Design review of a minibinder against dihydroneopterin aldolase

The site on dihydroneopterin aldolase from Streptococcus halichoeri posed a problem of mixed chemistry. Nonpolar and aromatic side chains lay among charged and amide groups, spread over helix, strand and loop. A binder had to cover the greasy parts without burying polar groups that lacked a partner.

Target sequence: MDKILLNGCRYYGYHGALKEENVLGQIFVIDLELGLDLTPAGRSDQVEDTVHYGLVYETIQKEVEQTRHQLIEHLAETICQQLFREYALIQTICITIRKENPPIAGHYDSVGIYLERSR

Starting minibinder, 93 residues: EDDDDDDDDEDEEEIVKEIVKAAEEKLQDYDISDVSEEKLDEIAEKAKEKFKYMRRYFSRQGGGRFTRRSREELRLKLKSWINKEILQFLLYQ

Backbone model:
Amino acid sequence: MDKILLNGCRYYGYHGALKEENVLGQIFVIDLELGLDLTPAGRSDQVEDTVHYGLVYETIQKEVEQTRHQLIEHLAETICQQLFREYALIQTICITIRKENPPIAGHYDSVGIYLERSR
Amino acid sequence: EDDDDDDDDEDEEEIVKEIVKAAEEKLQDYDISDVSEEKLDEIAEKAKEKFKYMRRYFSRQGGGRFTRRSREELRLKLKSWINKEILQFLLYQ
Repeated sequence: MDKILLNGCRYYGYHGALKEENVLGQIFVIDLELGLDLTPAGRSDQVEDTVHYGLVYETIQKEVEQTRHQLIEHLAETICQQLFREYALIQTICITIRKENPPIAGHYDSVGIYLERSR
Repeated sequence: EDDDDDDDDEDEEEIVKEIVKAAEEKLQDYDISDVSEEKLDEIAEKAKEKFKYMRRYFSRQGGGRFTRRSREELRLKLKSWINKEILQFLLYQ
């Protein structure tokens, strides 16, 4: 299935199960793969035949910045369902959400989750 | 000449102090911890060095100019870094 890619989308958010995370916040990095048939847009050269990734970026921003969830799994689910509601063309979504400041000891760049959802 | 980048002259010390003060106030408002003034000063000094390095890097990428957009991005990265240092201290002191 053809894909639209949004990689390395960075947002400042306050999600987390720990109070310090909810108070101080951190950067969340989101990768997104939108599965849809790109043949119509590729043949027509018409913007209405595809999904506008700039608007998708703004939808994600709203969900990350205007909510506060304990789990990034729930944030990911919420983003997927919102995108399915807003964009009928999207058939599948692959999403990765990473925390840059997880409240755990260790030597790593980030921790995160990966989800796949279908319409 | 018109100074469209009036933020180029902003003192990194003032930016760091603002971020650290905001973090301290939030922690106090939620009664989370007593982070010593000494520890906050230590974090602030490290943050100033990190800011200088990042600013020089962005200036090279922008032809020697530190733009408003680059400054805003750097402020958010610095905020995230400062809050990470505070969080690590609170968890592992």

All structures and binding changes described here were predicted by computation, and none was observed experimentally.

At the start, the binder's first helix and the following loop lay against target Lys19, Glu20, Val23 and Leu24. Its third helix ran past target Tyr12 and Ile27 to the loop spanning Asn101 to Ala105. Each trial mutated the parent, meaning the best binder up to that point.

Trial 1. With lysine 79 to phenylalanine and lysine 84 to leucine, the binder was predicted to hold the target less firmly. On the parent's third helix, Lys79 had rested against target Tyr12 and hydrogen-bonded to Tyr14, while binder Lys84 met target Asn101. The variant could not be placed reliably. Removing polar groups may have hurt, and the starting design remained the parent.

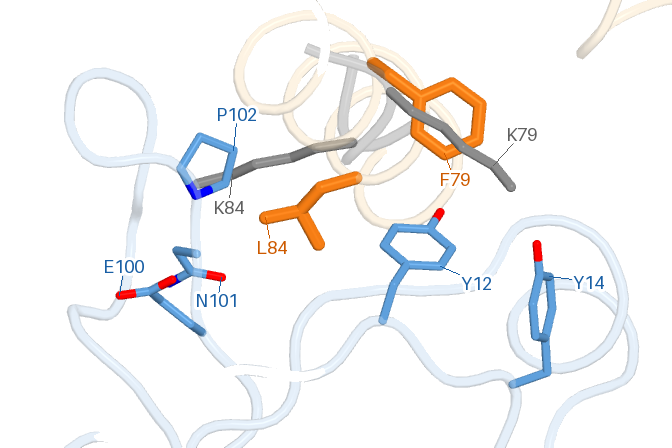
Lysine 79 to phenylalanine and lysine 84 to leucine, with old side chains in gray, new ones in orange, and target residues including Tyr12, Tyr14 and Asn101 in blue. In every panel, a dashed line is a polar contact in that particular model; the text goes by what most predictions agree on, which may be fewer bonds.

Trial 2. For alanine 23 to leucine and lysine 77 to glutamate, the modelled interface was better than the parent's. Binder position 23, on the first helix, only grazed target Leu24 before and after. On the third helix, Lys77 had merely brushed target Ile27, whereas Glu77 lay against it and formed a salt bridge with target Arg10. That pairing plausibly outweighed repulsion from nearby target Glu100, although neither mutation was tested alone. Both were carried forward.

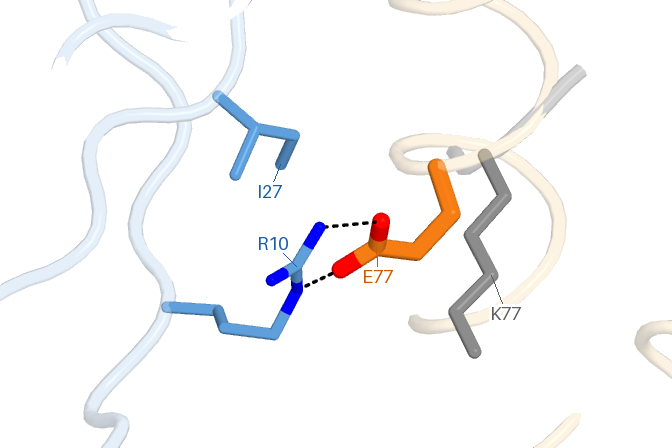
Lysine 77 to glutamate, beside target Arg10 and Ile27.

Trial 3. The expected effect of leucine 23 to tyrosine and glutamate 77 to leucine was much weaker binding. No dependable binding geometry emerged. Leucine could not preserve the salt bridge to target Arg10, and tyrosine may have been too bulky near target Leu24. The parent was kept.

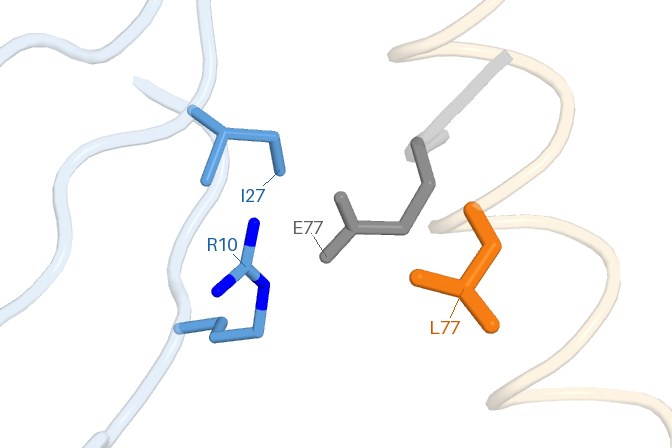
Glutamate 77 to leucine, beside target Arg10 and Ile27.

Trial 4. Serine 80 to leucine and lysine 84 to glutamine sent predicted binding sharply downward. Binder Ser80 had nestled against target Gln26 and Ile27, hydrogen-bonding to the Ile27 backbone and to Asn101. Binder Lys84 had bonded to the backbone of target Glu100. The discarded variant had no reliable placement, perhaps because leucine added bulk and removed a hydroxyl at a close contact.

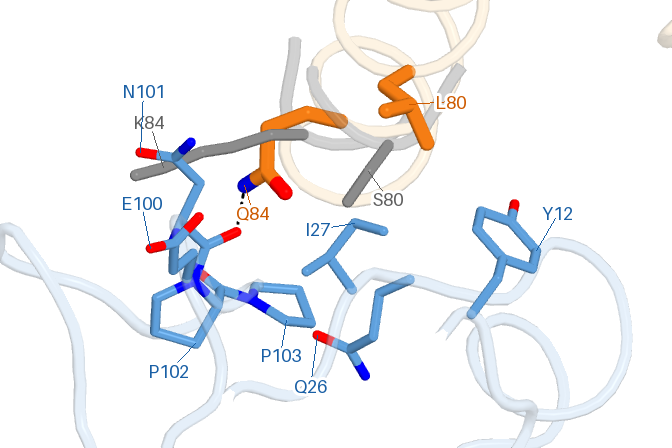
Serine 80 to leucine and lysine 84 to glutamine, with target Gln26, Ile27, Glu100 and Asn101.

Trial 5. Owing to lysine 26 to phenylalanine and glutamate 77 to valine, the modelled complex weakened greatly. Lys26, on the binder's first helix, had leaned on target Val23 and hydrogen-bonded to its backbone. The nonpolar replacements could supply neither that bond nor the bridge to target Arg10, which may explain why no clear arrangement appeared. Both were dropped.

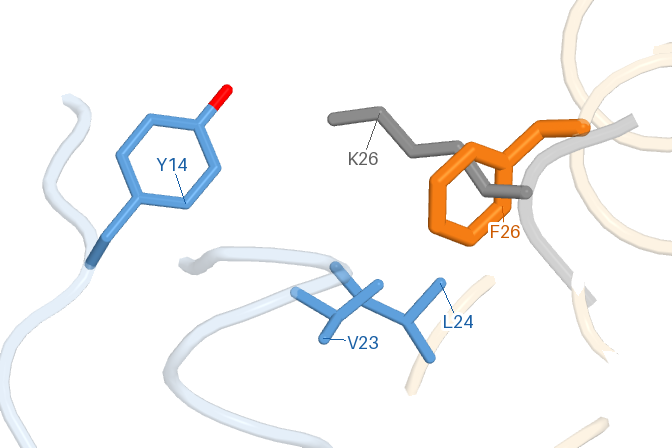
Lysine 26 to phenylalanine, near target Tyr14, Val23 and Leu24.

Trial 6. With glutamine 88 to phenylalanine and leucine 91 to isoleucine, the binder was predicted to hold the target about as firmly. Near the end of the third helix, position 88 lost its hydrogen bond to the backbone of target Ile104. Position 91 went from covering target Pro103 and Ile104 to skimming Leu18 and Pro103. New contacts, including binder Lys84 with target Gln26, may have compensated. The parent stayed.

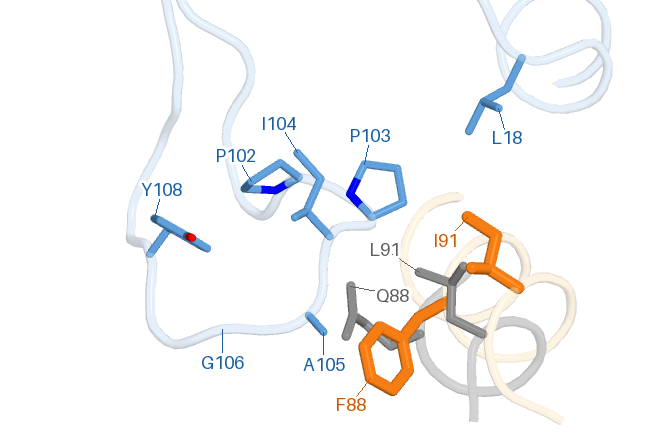
Glutamine 88 to phenylalanine and leucine 91 to isoleucine, with target Leu18, Pro103 and Ile104.

Trial 7. For glutamate 77 to tryptophan and serine 80 to arginine, the computed interface was far worse than the parent's. The mutations removed the partner of target Arg10 and the small hydroxyl beside target Ile27. Crowding and added positive charge were plausible causes, but the variant's position was too uncertain to tell. It was set aside.

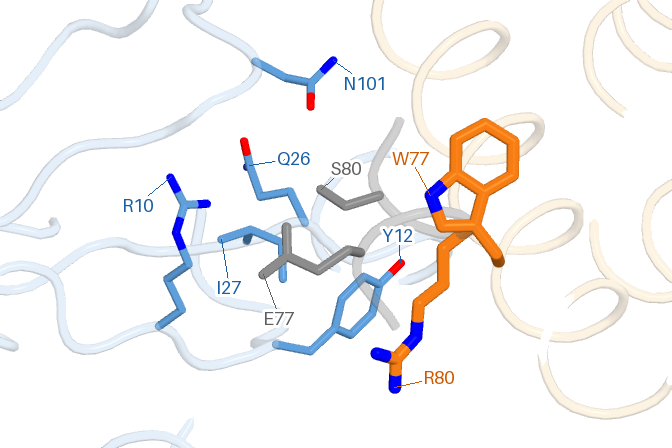
Glutamate 77 to tryptophan and serine 80 to arginine, with target Arg10, Gln26, Ile27 and Asn101.

Trial 8. The expected effect of glutamate 77 to arginine and leucine 78 to alanine was weaker binding. Binder Leu78 had made no lasting target contact, so suspicion fell on the charge reversal opposite target Arg10. Without a trustworthy structure, a loss of support within the binder could not be excluded. Neither mutation was kept.

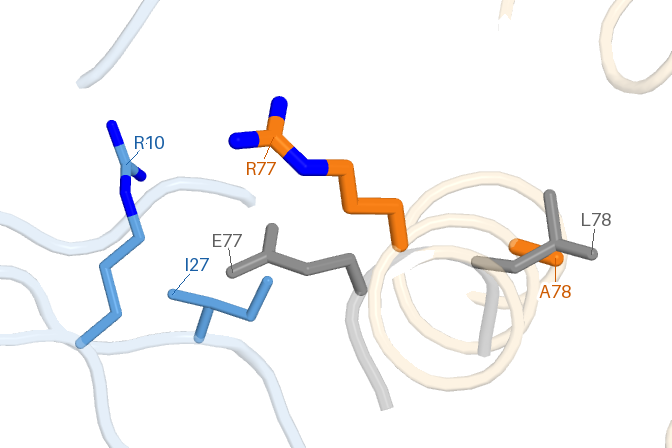
Glutamate 77 to arginine and leucine 78 to alanine, with target Arg10 and Ile27.

Trial 9. Isoleucine 32 to tryptophan and glutamate 72 to arginine moved predicted binding upward. In the binder's loop, Ile32 had touched target Lys19, Glu20 and Val23, yet Trp32 made no consistent contact. Nor did position 72, on the third helix, in either form. Elsewhere, binder Tyr92 gained a hydrogen bond to the backbone of target Pro103, while other hydrogen bonds disappeared. The contacts did not clearly explain the gain. Both mutations entered the parent.

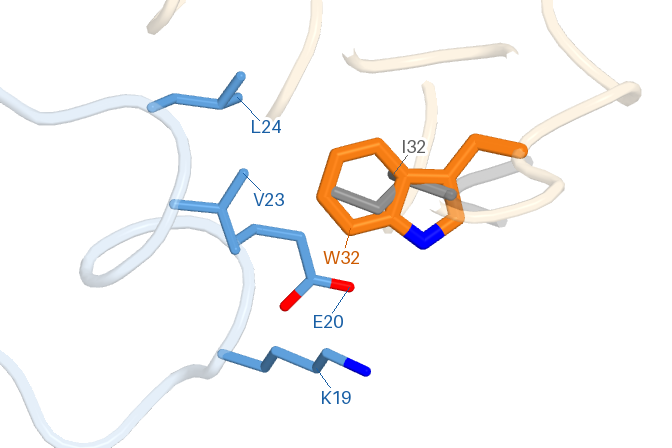
Isoleucine 32 to tryptophan, with target Lys19, Glu20, Val23 and Leu24.

Trial 10. Owing to lysine 26 to glycine and leucine 90 to glutamine, the modelled complex weakened. Binder Lys26 had covered target Val23 and Leu24, whereas glycine only grazed target Lys19 and Val23. Binder position 90 had no stable contact either way, and Tyr92 lost its hold on target Pro103 and Ile104. Reduced packing and glycine's tendency to loosen helices may both have mattered. The parent was retained.

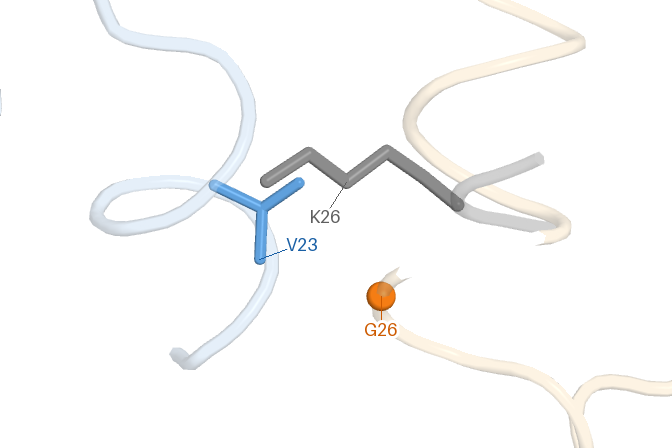
Lysine 26 to glycine near target Val23, with the old binder laid onto the new pose.

Trial 11. With leucine 76 to glutamate and leucine 91 to isoleucine, the binder was predicted to hold the target less firmly. Both third-helix positions kept their partners, target Tyr12 and Glu20 respectively, so the contacts offered little explanation. A carboxylate may have suited the tyrosine ring less well than leucine did. The pair was dropped.

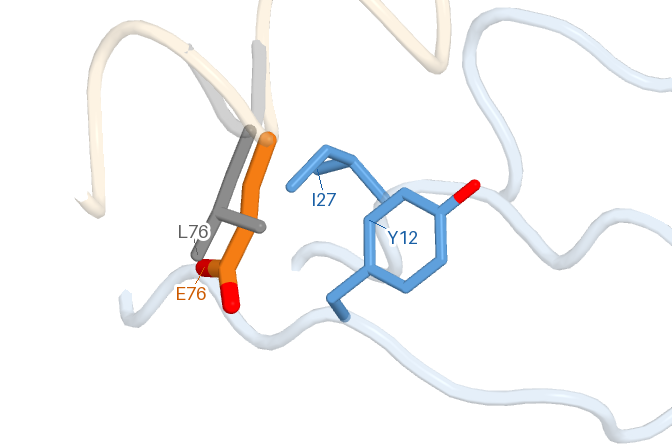
Leucine 76 to glutamate, with target Tyr12 and Ile27.

Trial 12. For leucine 76 to valine and asparagine 83 to aspartate, the computed interface was far worse than the parent's. Binder Leu76 had lain against target Tyr12, and binder Asn83 against target Leu24. No convincing placement was found. Aspartate may have buried an unpaired charge, and valine is generally less comfortable in a helix. The parent stood.

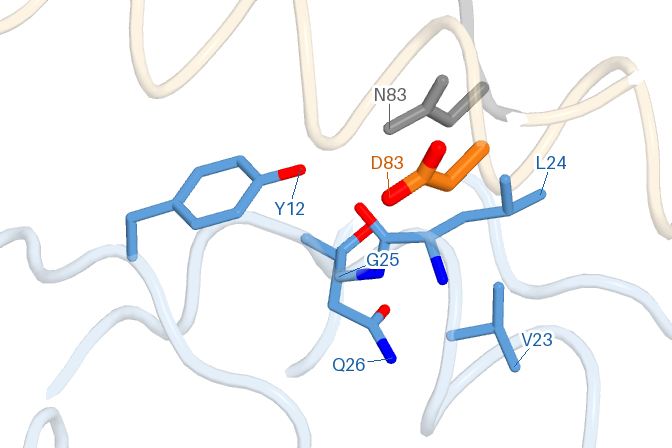
Asparagine 83 to aspartate near target Tyr12, Leu24 and Gly25, with the variant laid onto the parent's pose.

Trial 13. The expected effect of glutamate 77 to glutamine and leucine 90 to isoleucine was much weaker binding. The variant lacked a reliable bound arrangement and was discarded. Glutamine keeps roughly the shape of glutamate without its charge, and binder Leu90 had no persistent target contact. This pointed to the lost salt bridge with target Arg10, though it did not isolate it.

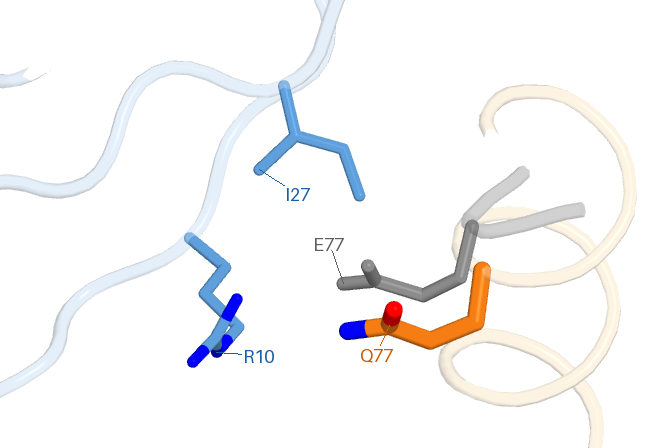
Glutamate 77 to glutamine, beside target Arg10 and Ile27.

Trial 14. Asparagine 83 to serine and leucine 87 to isoleucine sent predicted binding sharply upward. On the third helix, Asn83 had simply rested on target Leu24, while Ser83 also hydrogen-bonded to the backbone of target Leu24 and Gly25. Binder Ile87 kept leucine's contacts with target Glu20 and Pro103 and added Glu21 and Leu24. The smaller polar group and the differently branched hydrocarbon may together have allowed a closer fit. Binder Trp32 also now reached target Lys19. Both mutations were carried forward.

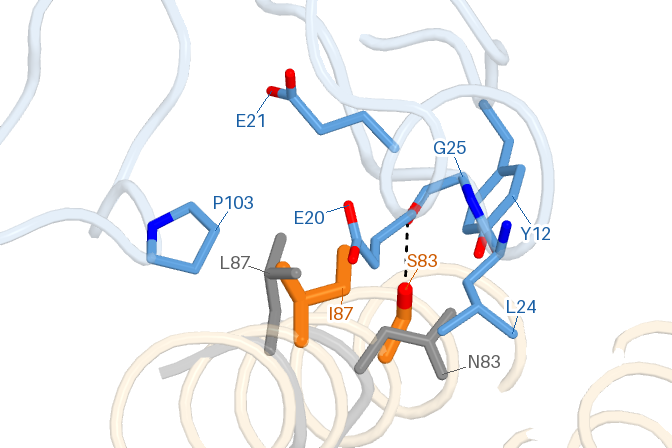
Asparagine 83 to serine and leucine 87 to isoleucine, with target Glu20, Glu21, Leu24, Gly25 and Pro103.

Trial 15. After glutamine 61 to glutamate and tryptophan 81 to phenylalanine, the modelled complex stayed about as strong as before. Neither position, on the second and third helices respectively, engaged the target steadily before or after, which fitted the outcome. Binder Leu76 regained contact with target Tyr12 without evident benefit. The parent was unchanged.

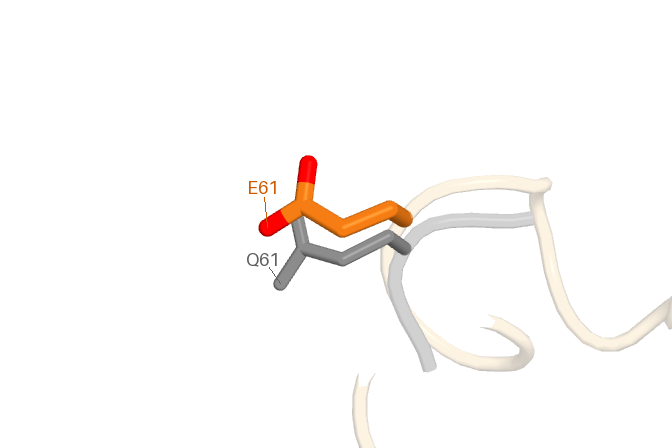
Glutamine 61 to glutamate, with no target residue close enough to be drawn.

Trial 16. With tryptophan 32 to asparagine and lysine 84 to threonine, the binder was predicted to hold the target less firmly. Trp32 had by now covered target Lys19, Glu20 and Val23, and asparagine gave up those contacts. At binder position 84, threonine traded a hydrogen bond to the backbone of target Glu100 for one to Asn101 and no longer reached Pro103. Binder Ser83 also lost its grip on target Leu24. Any of these losses could have contributed, and neither mutation was kept.

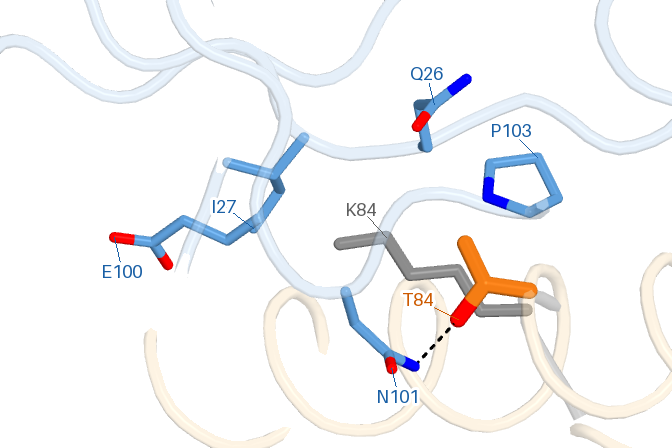
Lysine 84 to threonine, with target Gln26, Glu100, Asn101 and Pro103.

Trial 17. For leucine 23 to lysine and glutamate 77 to aspartate, the computed interface was worse than the parent's. Binder Asp77 still bridged to target Arg10, and binder Lys23 turned a glancing contact into hydrogen bonds with target Tyr12 and the Leu24 backbone. These local contacts did not explain the decline. Farther away, binder Lys84 lost its bond to target Glu100 and binder Leu90 left target Glu20, possibly reflecting a shifted helix. The parent was kept.

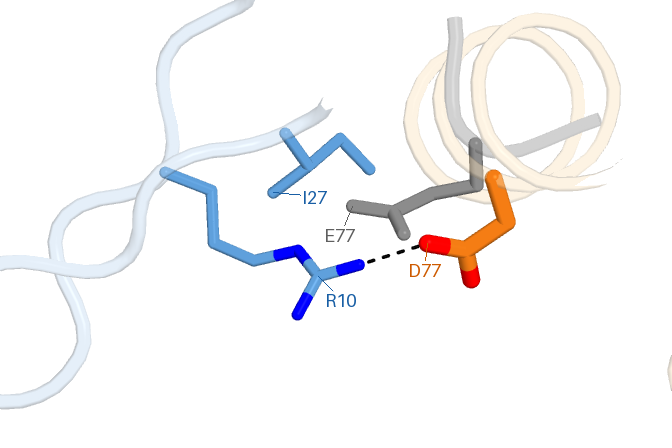
Glutamate 77 to aspartate, beside target Arg10 and Ile27.

Trial 18. Owing to lysine 26 to methionine and isoleucine 87 to glutamate, the modelled complex weakened greatly. Binder Lys26 had touched target Val23, and binder Ile87 had sat among target Glu20, Glu21, Leu24 and Pro103. An acid there would probably sacrifice nonpolar packing and repel both glutamates, although no reliable structure was available to confirm it. The variant was rejected.

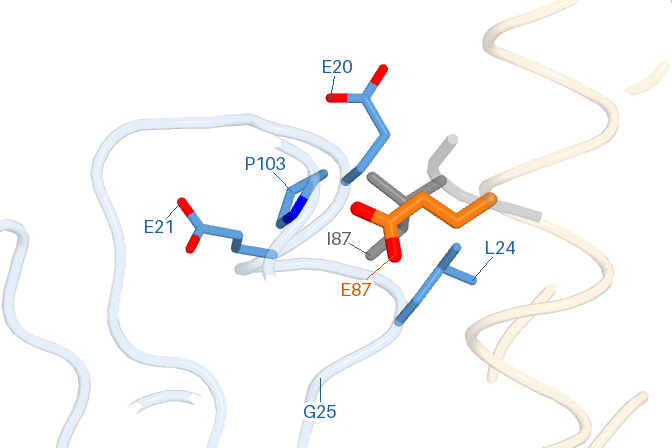
Isoleucine 87 to glutamate, with target Glu20, Glu21, Leu24 and Pro103.

The best design came from trial 14. It had a confidently modelled interface and was predicted to bind far better than the start. It carried alanine 23 to leucine, isoleucine 32 to tryptophan, glutamate 72 to arginine, lysine 77 to glutamate, asparagine 83 to serine and leucine 87 to isoleucine.

Final sequence: EDDDDDDDDEDEEEIVKEIVKALEEKLQDYDWSDVSEEKLDEIAEKAKEKFKYMRRYFSRQGGGRFTRRSRRELRLELKSWISKEIIQFLLYQ

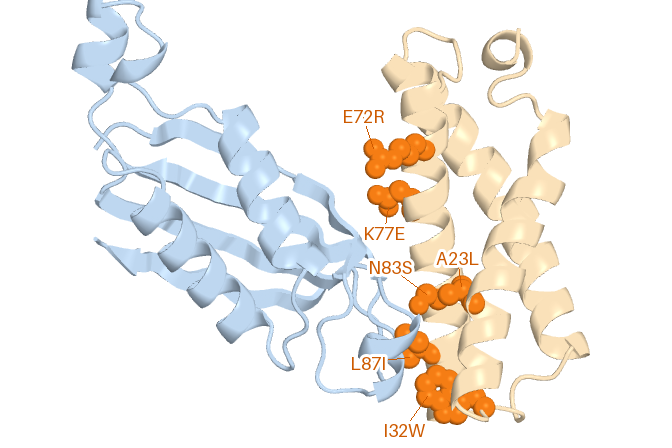
The whole final complex, with the target in pale blue, the binder in pale orange and the side chains that differ from the start as orange spheres.

The predictions favored an interface carried mainly by the binder's third helix, although paired mutations left each positional preference an inference. Position 77 suited glutamate, facing target Arg10. Positions 80 and 83 suited small hydroxyl side chains able to reach the target backbone at Ile27, Leu24 and Gly25. A long lysine at 84 reached the backbone of target Glu100, and a branched nonpolar isoleucine at 87 met target Leu24 and Pro103. Around this core, binder Lys26, Leu27, Tyr30 and Trp32 laid long or aromatic side chains over the target helix, binder Lys79 rested on target Tyr12, and binder Tyr92 held the target loop at Ile104 and Ala105.

The predictions disfavored variants that replaced the glutamate at binder position 77, added bulk at 80, shortened 84, stripped the side chain from 26, or put an acid at 76, 83 or 87. Swapping polar contacts for hydrophobic groups brought no predicted gain, and the favored design kept both its nonpolar cover and its partners for the target's arginine and exposed backbone.